Engineer: Which surface of the target, a LysR family transcriptional regulator, does this minibinder cover?

The target is: MSPSKTPPARPQTPIRPRVKVWFEAVGGYSFGFGLIAILQAVDRAGSIKQAAGVLGQSYRHIWGRIKAAEHALGHPLVETQVGGQGANRSGLTESARQLISEFLTMRDRMVQVMEDEFAPPPGQGPSPGGTGLDPEQTKGQEPTV

The starting binder is: MSEAKKLLKAAKKFARENGFEIVAFNPDSLSEEEIELLLSKGEKVSVERETKYGKVKFELEPE

Computed backbone of the complex, before any changes:
Amino acid sequence: MSPSKTPPARPQTPIRPRVKVWFEAVGGYSFGFGLIAILQAVDRAGSIKQAAGVLGQSYRHIWGRIKAAEHALGHPLVETQVGGQGANRSGLTESARQLISEFLTMRDRMVQVMEDEFAPPPGQGPSPGGTGLDPEQTKGQEPTV
Amino acid sequence: MSEAKKLLKAAKKFARENGFEIVAFNPDSLSEEEIELLLSKGEKVSVERETKYGKVKFELEPE
Repeated sequence: MSPSKTPPARPQTPIRPRVKVWFEAVGGYSFGFGLIAILQAVDRAGSIKQAAGVLGQSYRHIWGRIKAAEHALGHPLVETQVGGQGANRSGLTESARQLISEFLTMRDRMVQVMEDEFAPPPGQGPSPGGTGLDPEQTKGQEPTV
Repeated sequence: MSEAKKLLKAAKKFARENGFEIVAFNPDSLSEEEIELLLSKGEKVSVERETKYGKVKFELEPE
């Protein structure tokens, strides 16, 4: 527990779950969310080289991370397609898309559950009817001049 | 601690809805007060599930 320089701002700071996601593959290899970010960058950029540039890391490092994961998982995560004009594009395999989708979906669900549980209670006012307003249905009438 | 109860409640809801198990400590052997004390001392609520990619674990902690 590290106290900050400022007091905790509980009314201004929502809870941010710290999500650590990792896989423990056969043979003891594991990898975390950093691989997900690499794969997403490859998918968006269309090449490992451009993804490395976006990530601010060397091509060799990013390529090595991808190949280590593919070896540990026993199937490809990135594949290259030859375009009709001879242009090549790297993209994700179906297995990589499923991996990303499952983790992002579960992460989003955890965030939503946390936000629901840490939202302020509704209606903080005097005991009988904090708002005091009946819902005045807009009468659906034309605006008065 | 109201924050600790909210964290545990969120973890239980997520685990039930997504097929995870709570693995931080054995909550069935501890009272809510004991659980809240452990969380206030820096323990984390963890949930995990087996997948075809291996074990996936989520860790939650308050700020």

Analyst: The site in question combines a stretch of strand near the target's N-terminus with the face of a helix from later in the chain. All structures and binding outcomes here are computer predictions, not measurements. Each step is compared with the reference, the best design so far.

Engineer: What does Lys6→Arg + Lys41→Ser + Glu48→Ile do to the binder?

Analyst: These sit in its first helix, second helix and first strand. The starting binder has no reliable placement, so their contacts are unknown. Predicted affinity falls. The variant cannot be placed either, leaving the loss unexplained.

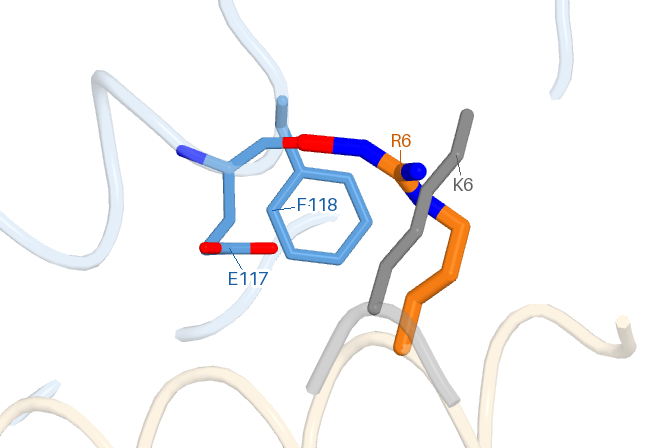
Lys6→Arg near target Glu117 and Phe118, with the old side chain gray, the new one orange and target residues blue. Here and below, any dashes link polar atoms that lie close in one sampled model; the text follows the consensus of the predictions, so the two can differ.

Engineer: And Phe14→Val + Phe58→Leu?

Analyst: These rings, in the first helix and second strand, have no assignable partners yet. The pair is predicted to be harmful. With placement still uncertain, no contact accounts for that.

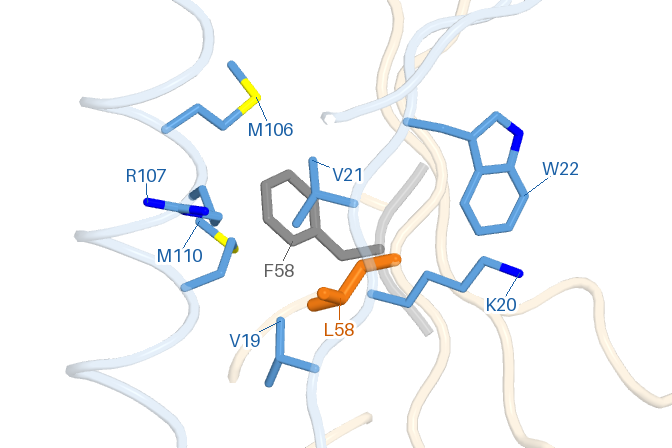
Phe58→Leu with target Val19, Val21, Met106 and Met110.

Engineer: What about Gly54→Ile?

Analyst: Gly54 lies in the second strand, its contacts likewise unknown. Predicted affinity falls, again without a dependable structure to explain why. The starting design remains the reference.

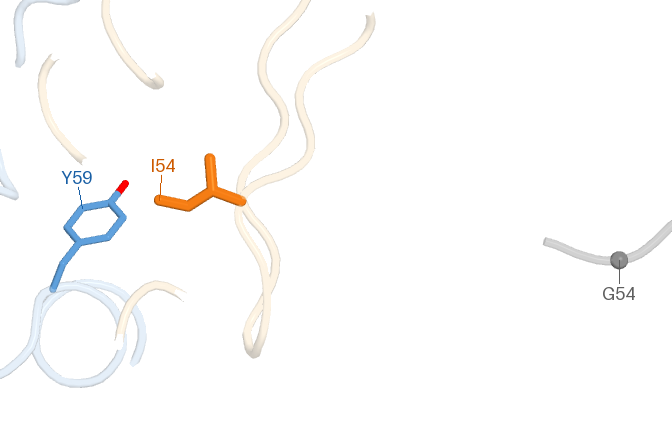
Gly54→Ile near target Tyr59.

Engineer: How does Lys6→Arg + Glu63→Gln fare?

Analyst: Neither Lys6 nor the terminal Glu63 has known contacts. Predicted affinity rises, and this becomes the reference. The binder now settles into a defined position, with Arg6 against target Glu117 and Phe118, and Gln63 against target Arg16. Arg6 also appeared in a losing combination, so neither substitution can take sole credit.

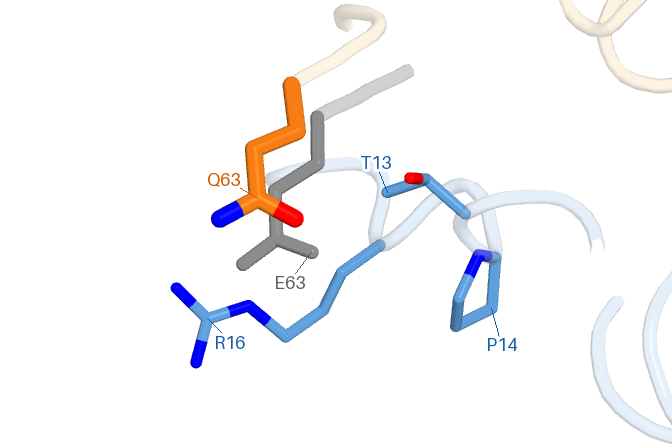
Glu63→Gln beside target Thr13, Pro14 and Arg16.

Engineer: What happens with Lys9→Arg + Phe14→Val?

Analyst: In the first helix, Lys9 forms a salt bridge with target Glu117, while Phe14 rests on target Arg109, Met110 and Val113. The step is predicted to be very damaging. The binder loses its clear placement, perhaps because valine cannot fill the ring's space, though Arg9 may contribute.

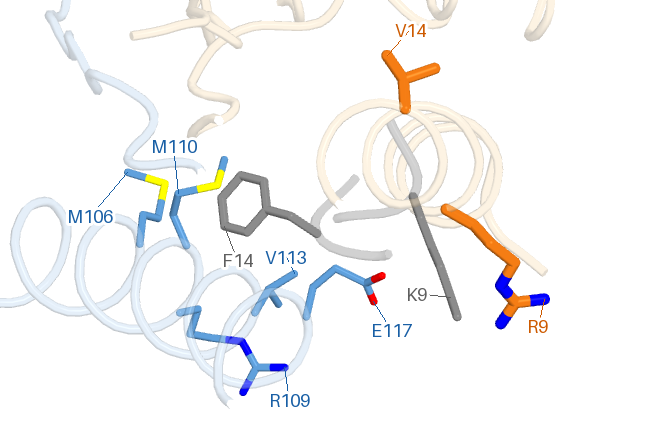
Lys9→Arg + Phe14→Val with target Arg109, Met110, Val113 and Glu117.

Engineer: And Glu3→Ala + Tyr53→Lys + Lys57→Glu?

Analyst: Glu3, in the first helix, touches target Ile15. The loop residue Tyr53 contacts target Phe23, Leu99 and Glu102. Lys57, in the second strand, pairs with the backbone of target Trp22 and bridges to target Glu24. Predicted affinity rises sharply, and all three substitutions are kept.

The binder shifts. Its Lys53, Lys55 and Glu57 now make backbone hydrogen bonds with target Glu24, Trp22 and Lys20, respectively, so the strand pairing has slid by two residues. Lys53 also meets target Phe23 and forms a salt bridge with target Glu102, while Ala3 only grazes the surface. The new alignment probably fits better, but the individual contributions cannot be separated.

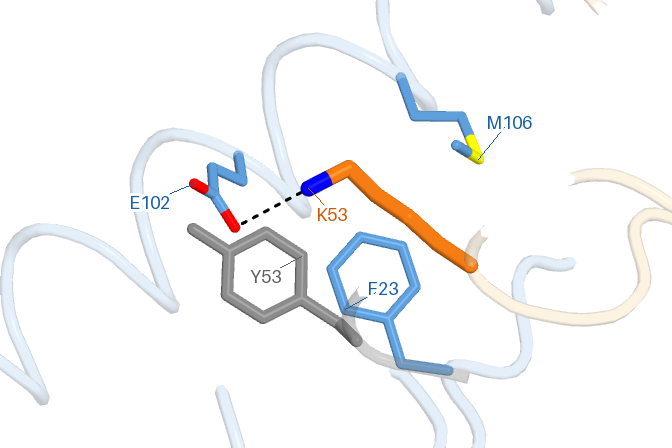
Tyr53→Lys with target Phe23, Glu102 and Met106.

Engineer: What does Lys53→Pro do?

Analyst: Lys53 holds those contacts with target Phe23, Glu24 and Glu102. Predicted affinity falls steeply, and no trustworthy arrangement remains. Proline lacks both the positive charge and a backbone amide hydrogen, which likely undermines the salt bridge and strand pairing together.

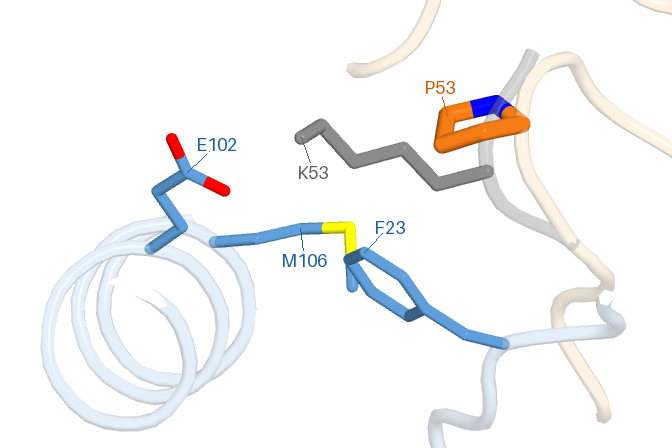
Lys53→Pro with target Phe23, Glu102 and Met106.

Engineer: How about Ser31→Thr + Arg49→Leu?

Analyst: Ser31, in a loop, and Arg49, in the first strand, make no lasting contact with the target. The pair is predicted to be helpful and joins the reference. The new residues also stay off the target, but binder Glu57 gains a salt bridge with target Lys20, and binder Phe58 reaches target Val19. The benefit is presumably indirect.

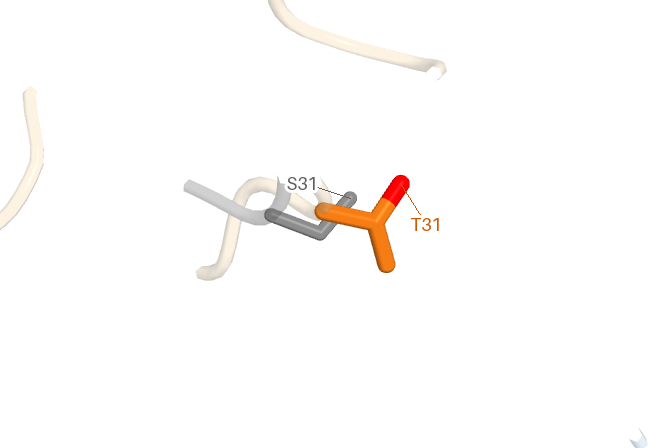
Ser31→Thr, with no target residue close enough to draw.

Engineer: What comes of Phe14→Asp + Leu60→Gln?

Analyst: Phe14 covers target Met106, Arg109, Met110 and Val113. Leu60, in the second strand, nestles against target Ile15, Pro17 and Phe118. This is predicted to be severely harmful. The binder no longer docks convincingly, plausibly because two largely hydrophobic patches would face polar side chains.

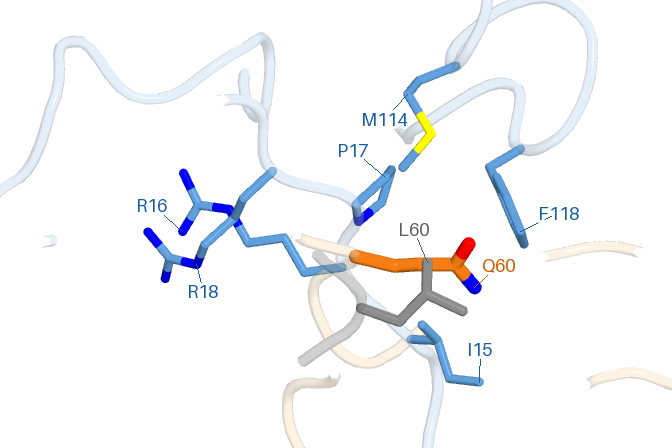
Leu60→Gln among target Ile15, Pro17, Met114 and Phe118.

Engineer: And Phe14→Val + Val23→Ile?

Analyst: Phe14 has those same partners, while the binder's loop residue Val23 has no consistent one. Predicted affinity falls a long way. Val14 keeps target Met110 and Val113 but misses Met106 and Arg109, and binder Arg6 loses its polar bonds to target Glu117. Ile23 stays off the interface, making the lost ring the likelier cause, though it is not isolated.

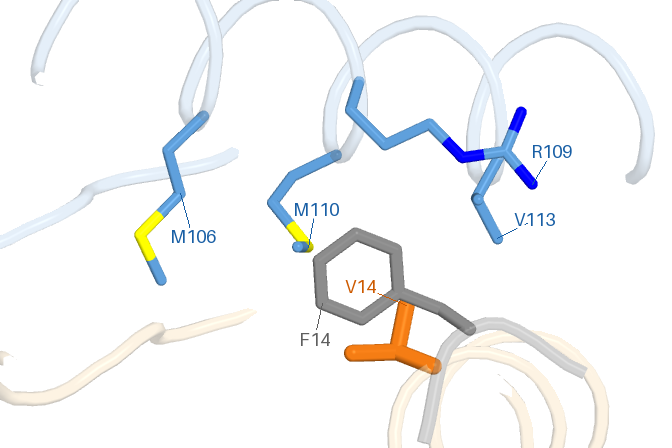
Phe14→Val with target Met106, Arg109, Met110 and Val113.

Engineer: What about Arg6→Ser + Leu60→Tyr?

Analyst: Arg6 holds target Glu117 through a salt bridge and a hydrogen bond to its backbone. Leu60 occupies the patch at target Ile15, Pro17 and Phe118. The combination is predicted to be highly damaging, and placement becomes uncertain. Serine may be too short, tyrosine too bulky, or both.

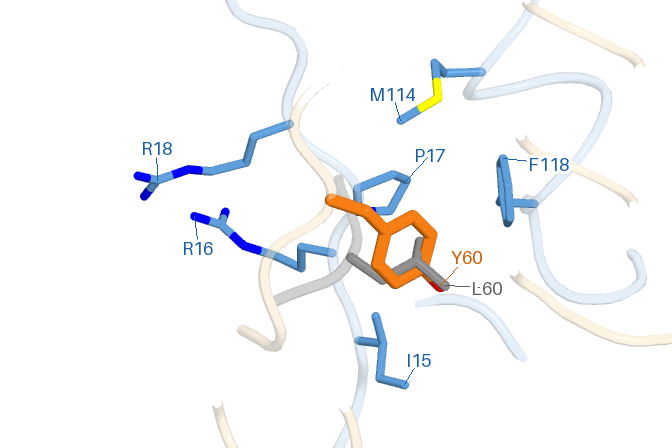
Leu60→Tyr among target Ile15, Pro17, Met114 and Phe118.

Engineer: How does Glu59→Trp + Glu61→Tyr turn out?

Analyst: These second-strand glutamates pair with the backbone of target Arg18 and Arg16, and form salt bridges with target Lys20 and Arg18. There is a large fall in predicted affinity, with no reliable complex. Aromatic rings probably cannot replace negative charges beside this basic strand.

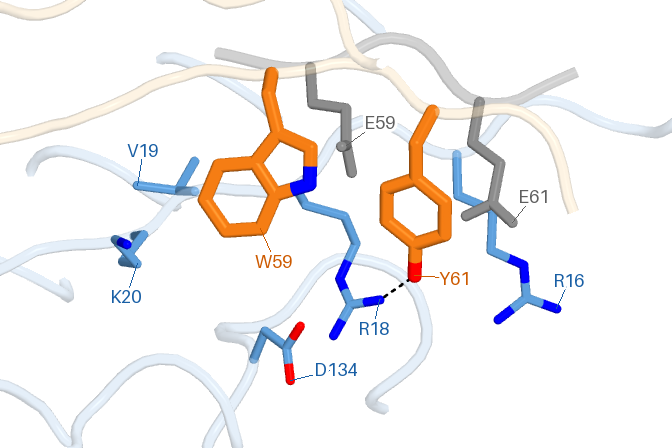
Glu59→Trp + Glu61→Tyr beside target Arg16, Arg18 and Lys20.

Engineer: And Phe14→Val + Phe20→Leu?

Analyst: Phe14 lies on the target helix, where the binder's loop residue Phe20 joins it on target Met106. Predicted affinity falls sharply. Val14 again reaches only target Met110 and Val113, and Leu20 merely brushes that methionine. Shrinking both rings seems to leave target Met106 poorly covered.

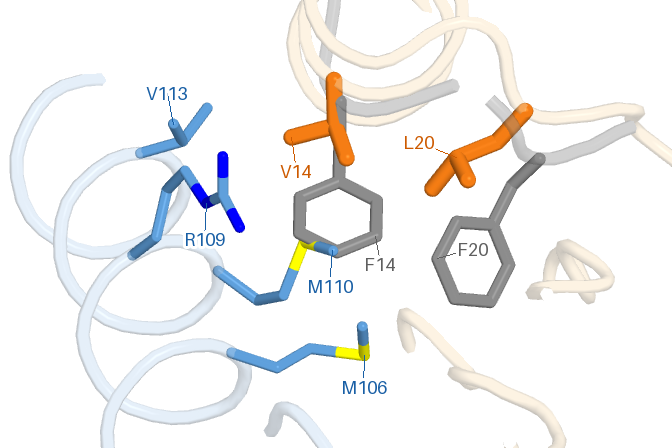
Phe14→Val + Phe20→Leu with target Met106, Arg109, Met110 and Val113.

Engineer: What does Asn18→Asp do?

Analyst: Asn18, in a binder loop, hydrogen-bonds to target Arg109. The substitution is predicted to be advantageous and is carried forward. Asp18 itself has no stable contact, but neighbouring binder Glu17 gains a salt bridge with target Arg109. Extra negative charge may suit that arginine, although other contacts also shift.

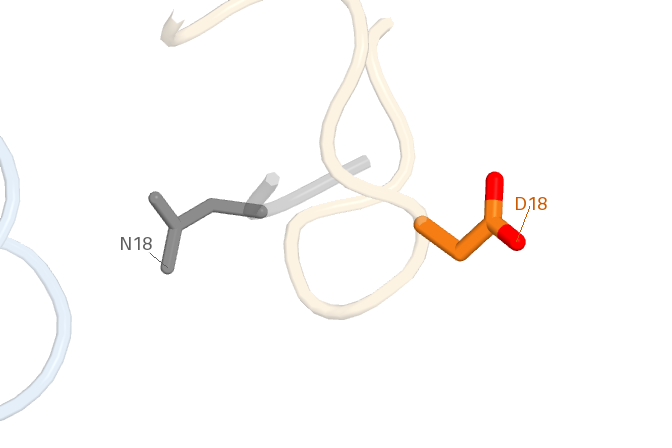
Asn18→Asp, with no target residue near enough to show.

Engineer: What about Gly54→Gln?

Analyst: Gly54 only skims target Trp22, Phe23 and Glu24. Replacing it is predicted to be very harmful. Gln54 touches target Phe23, while binder Ala10 and Phe20 lose target Met114 and Thr105, respectively. Since isoleucine also fared poorly here, the backbone may need glycine's flexibility.

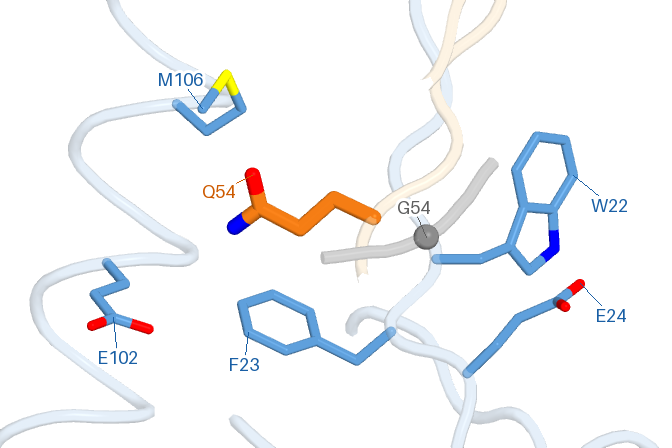
Gly54→Gln beside target Trp22, Phe23 and Glu24.

Engineer: How does Phe14→Ile + Phe58→Tyr fare?

Analyst: Phe14 now contacts target Met106, Arg109 and Met110, and Phe58 sits among target Val19, Met110, Val113 and Met114. Predicted affinity falls heavily. Ile14 reaches only target Met110 and Val113. Tyr58 hydrogen-bonds to the backbone of target Met110 but loses Val113. Reduced coverage or a hydroxyl in greasy surroundings could be responsible.

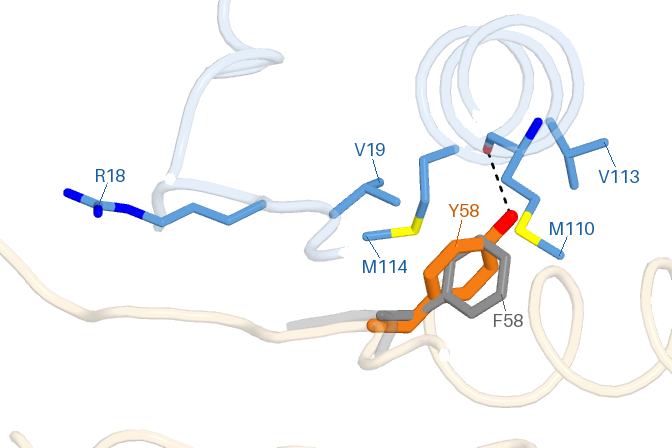
Phe58→Tyr among target Val19, Met110, Val113 and Met114.

Engineer: And Phe20→Glu + Lys53→Arg + Gly54→Pro?

Analyst: Phe20 lies against target Thr105, Met106 and Arg109. Lys53 engages target Phe23, Glu24 and Glu102, with Gly54 alongside. The step is predicted to be strongly damaging. Glu20 leaves the interface, Arg53 keeps only the salt bridge to target Glu102, and Pro54 meets target Val21, Phe23 and Met106. Lost ring packing and disturbed strand pairing may both matter.

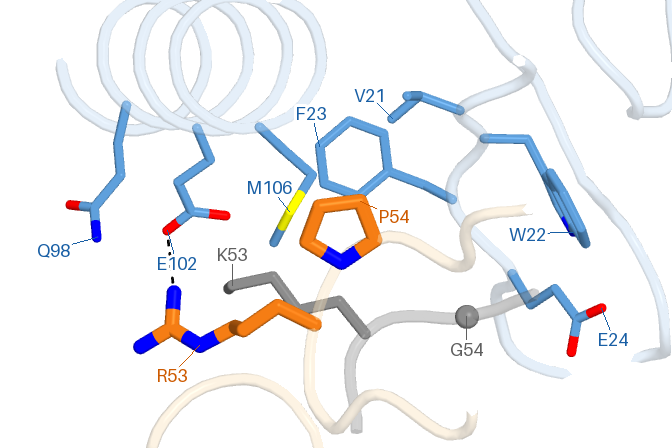
Lys53→Arg + Gly54→Pro with target Val21, Phe23, Glu24, Glu102 and Met106.

Engineer: What happens with Arg6→Met + Lys44→Tyr + Lys53→Gly?

Analyst: Arg6 and Lys53 form salt bridges with target Glu117 and Glu102, while the loop residue Lys44 sits near the like-charged target Lys20. Predicted affinity falls greatly, and the binder has no clear position. Losing both bridges plausibly outweighs any relief from repulsion.

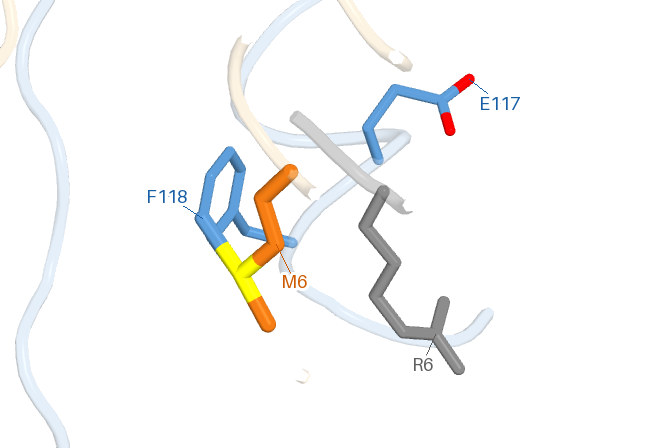
Arg6→Met near target Glu117 and Phe118.

Engineer: Which design comes out best overall?

Analyst: It carries Glu3→Ala + Lys6→Arg + Asn18→Asp + Ser31→Thr + Arg49→Leu + Tyr53→Lys + Lys57→Glu + Glu63→Gln. Its predicted affinity is far above the starting design's, and its interface is modelled with confidence.

Its sequence is: MSAAKRLLKAAKKFAREDGFEIVAFNPDSLTEEEIELLLSKGEKVSVELETKKGKVEFELEPQ

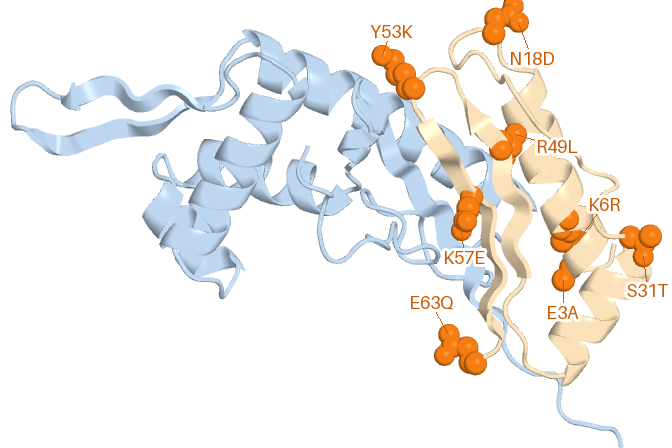
The whole final complex, with the target pale blue, the binder pale orange and side chains that differ from the start as orange spheres.

Engineer: So what does this target want from a binder?

Analyst: The predictions favor a strand that pairs with the target's backbone from Arg16 to Glu24, through binder positions 53, 55, 57, 59 and 61. Beside it they favor hydrophobic side chains: Phe14 and Phe20 over the target helix around Met106, Val56 and Phe58 between the target's strand and helix, and Leu60 at target Pro17 and Phe118.

Complementary charges line the edges. Binder Arg6 and Lys9 face target Glu117, Lys53 faces target Glu102, Glu17 faces target Arg109, and Glu59 and Glu61 face target Lys20 and Arg18.

The clearest things to avoid are proline at binder position 53 and replacing Gly54. From combined substitutions, the predictions also disfavor shrinking the phenylalanines, putting polar or bulkier residues at 58 and 60, and removing the matched charges.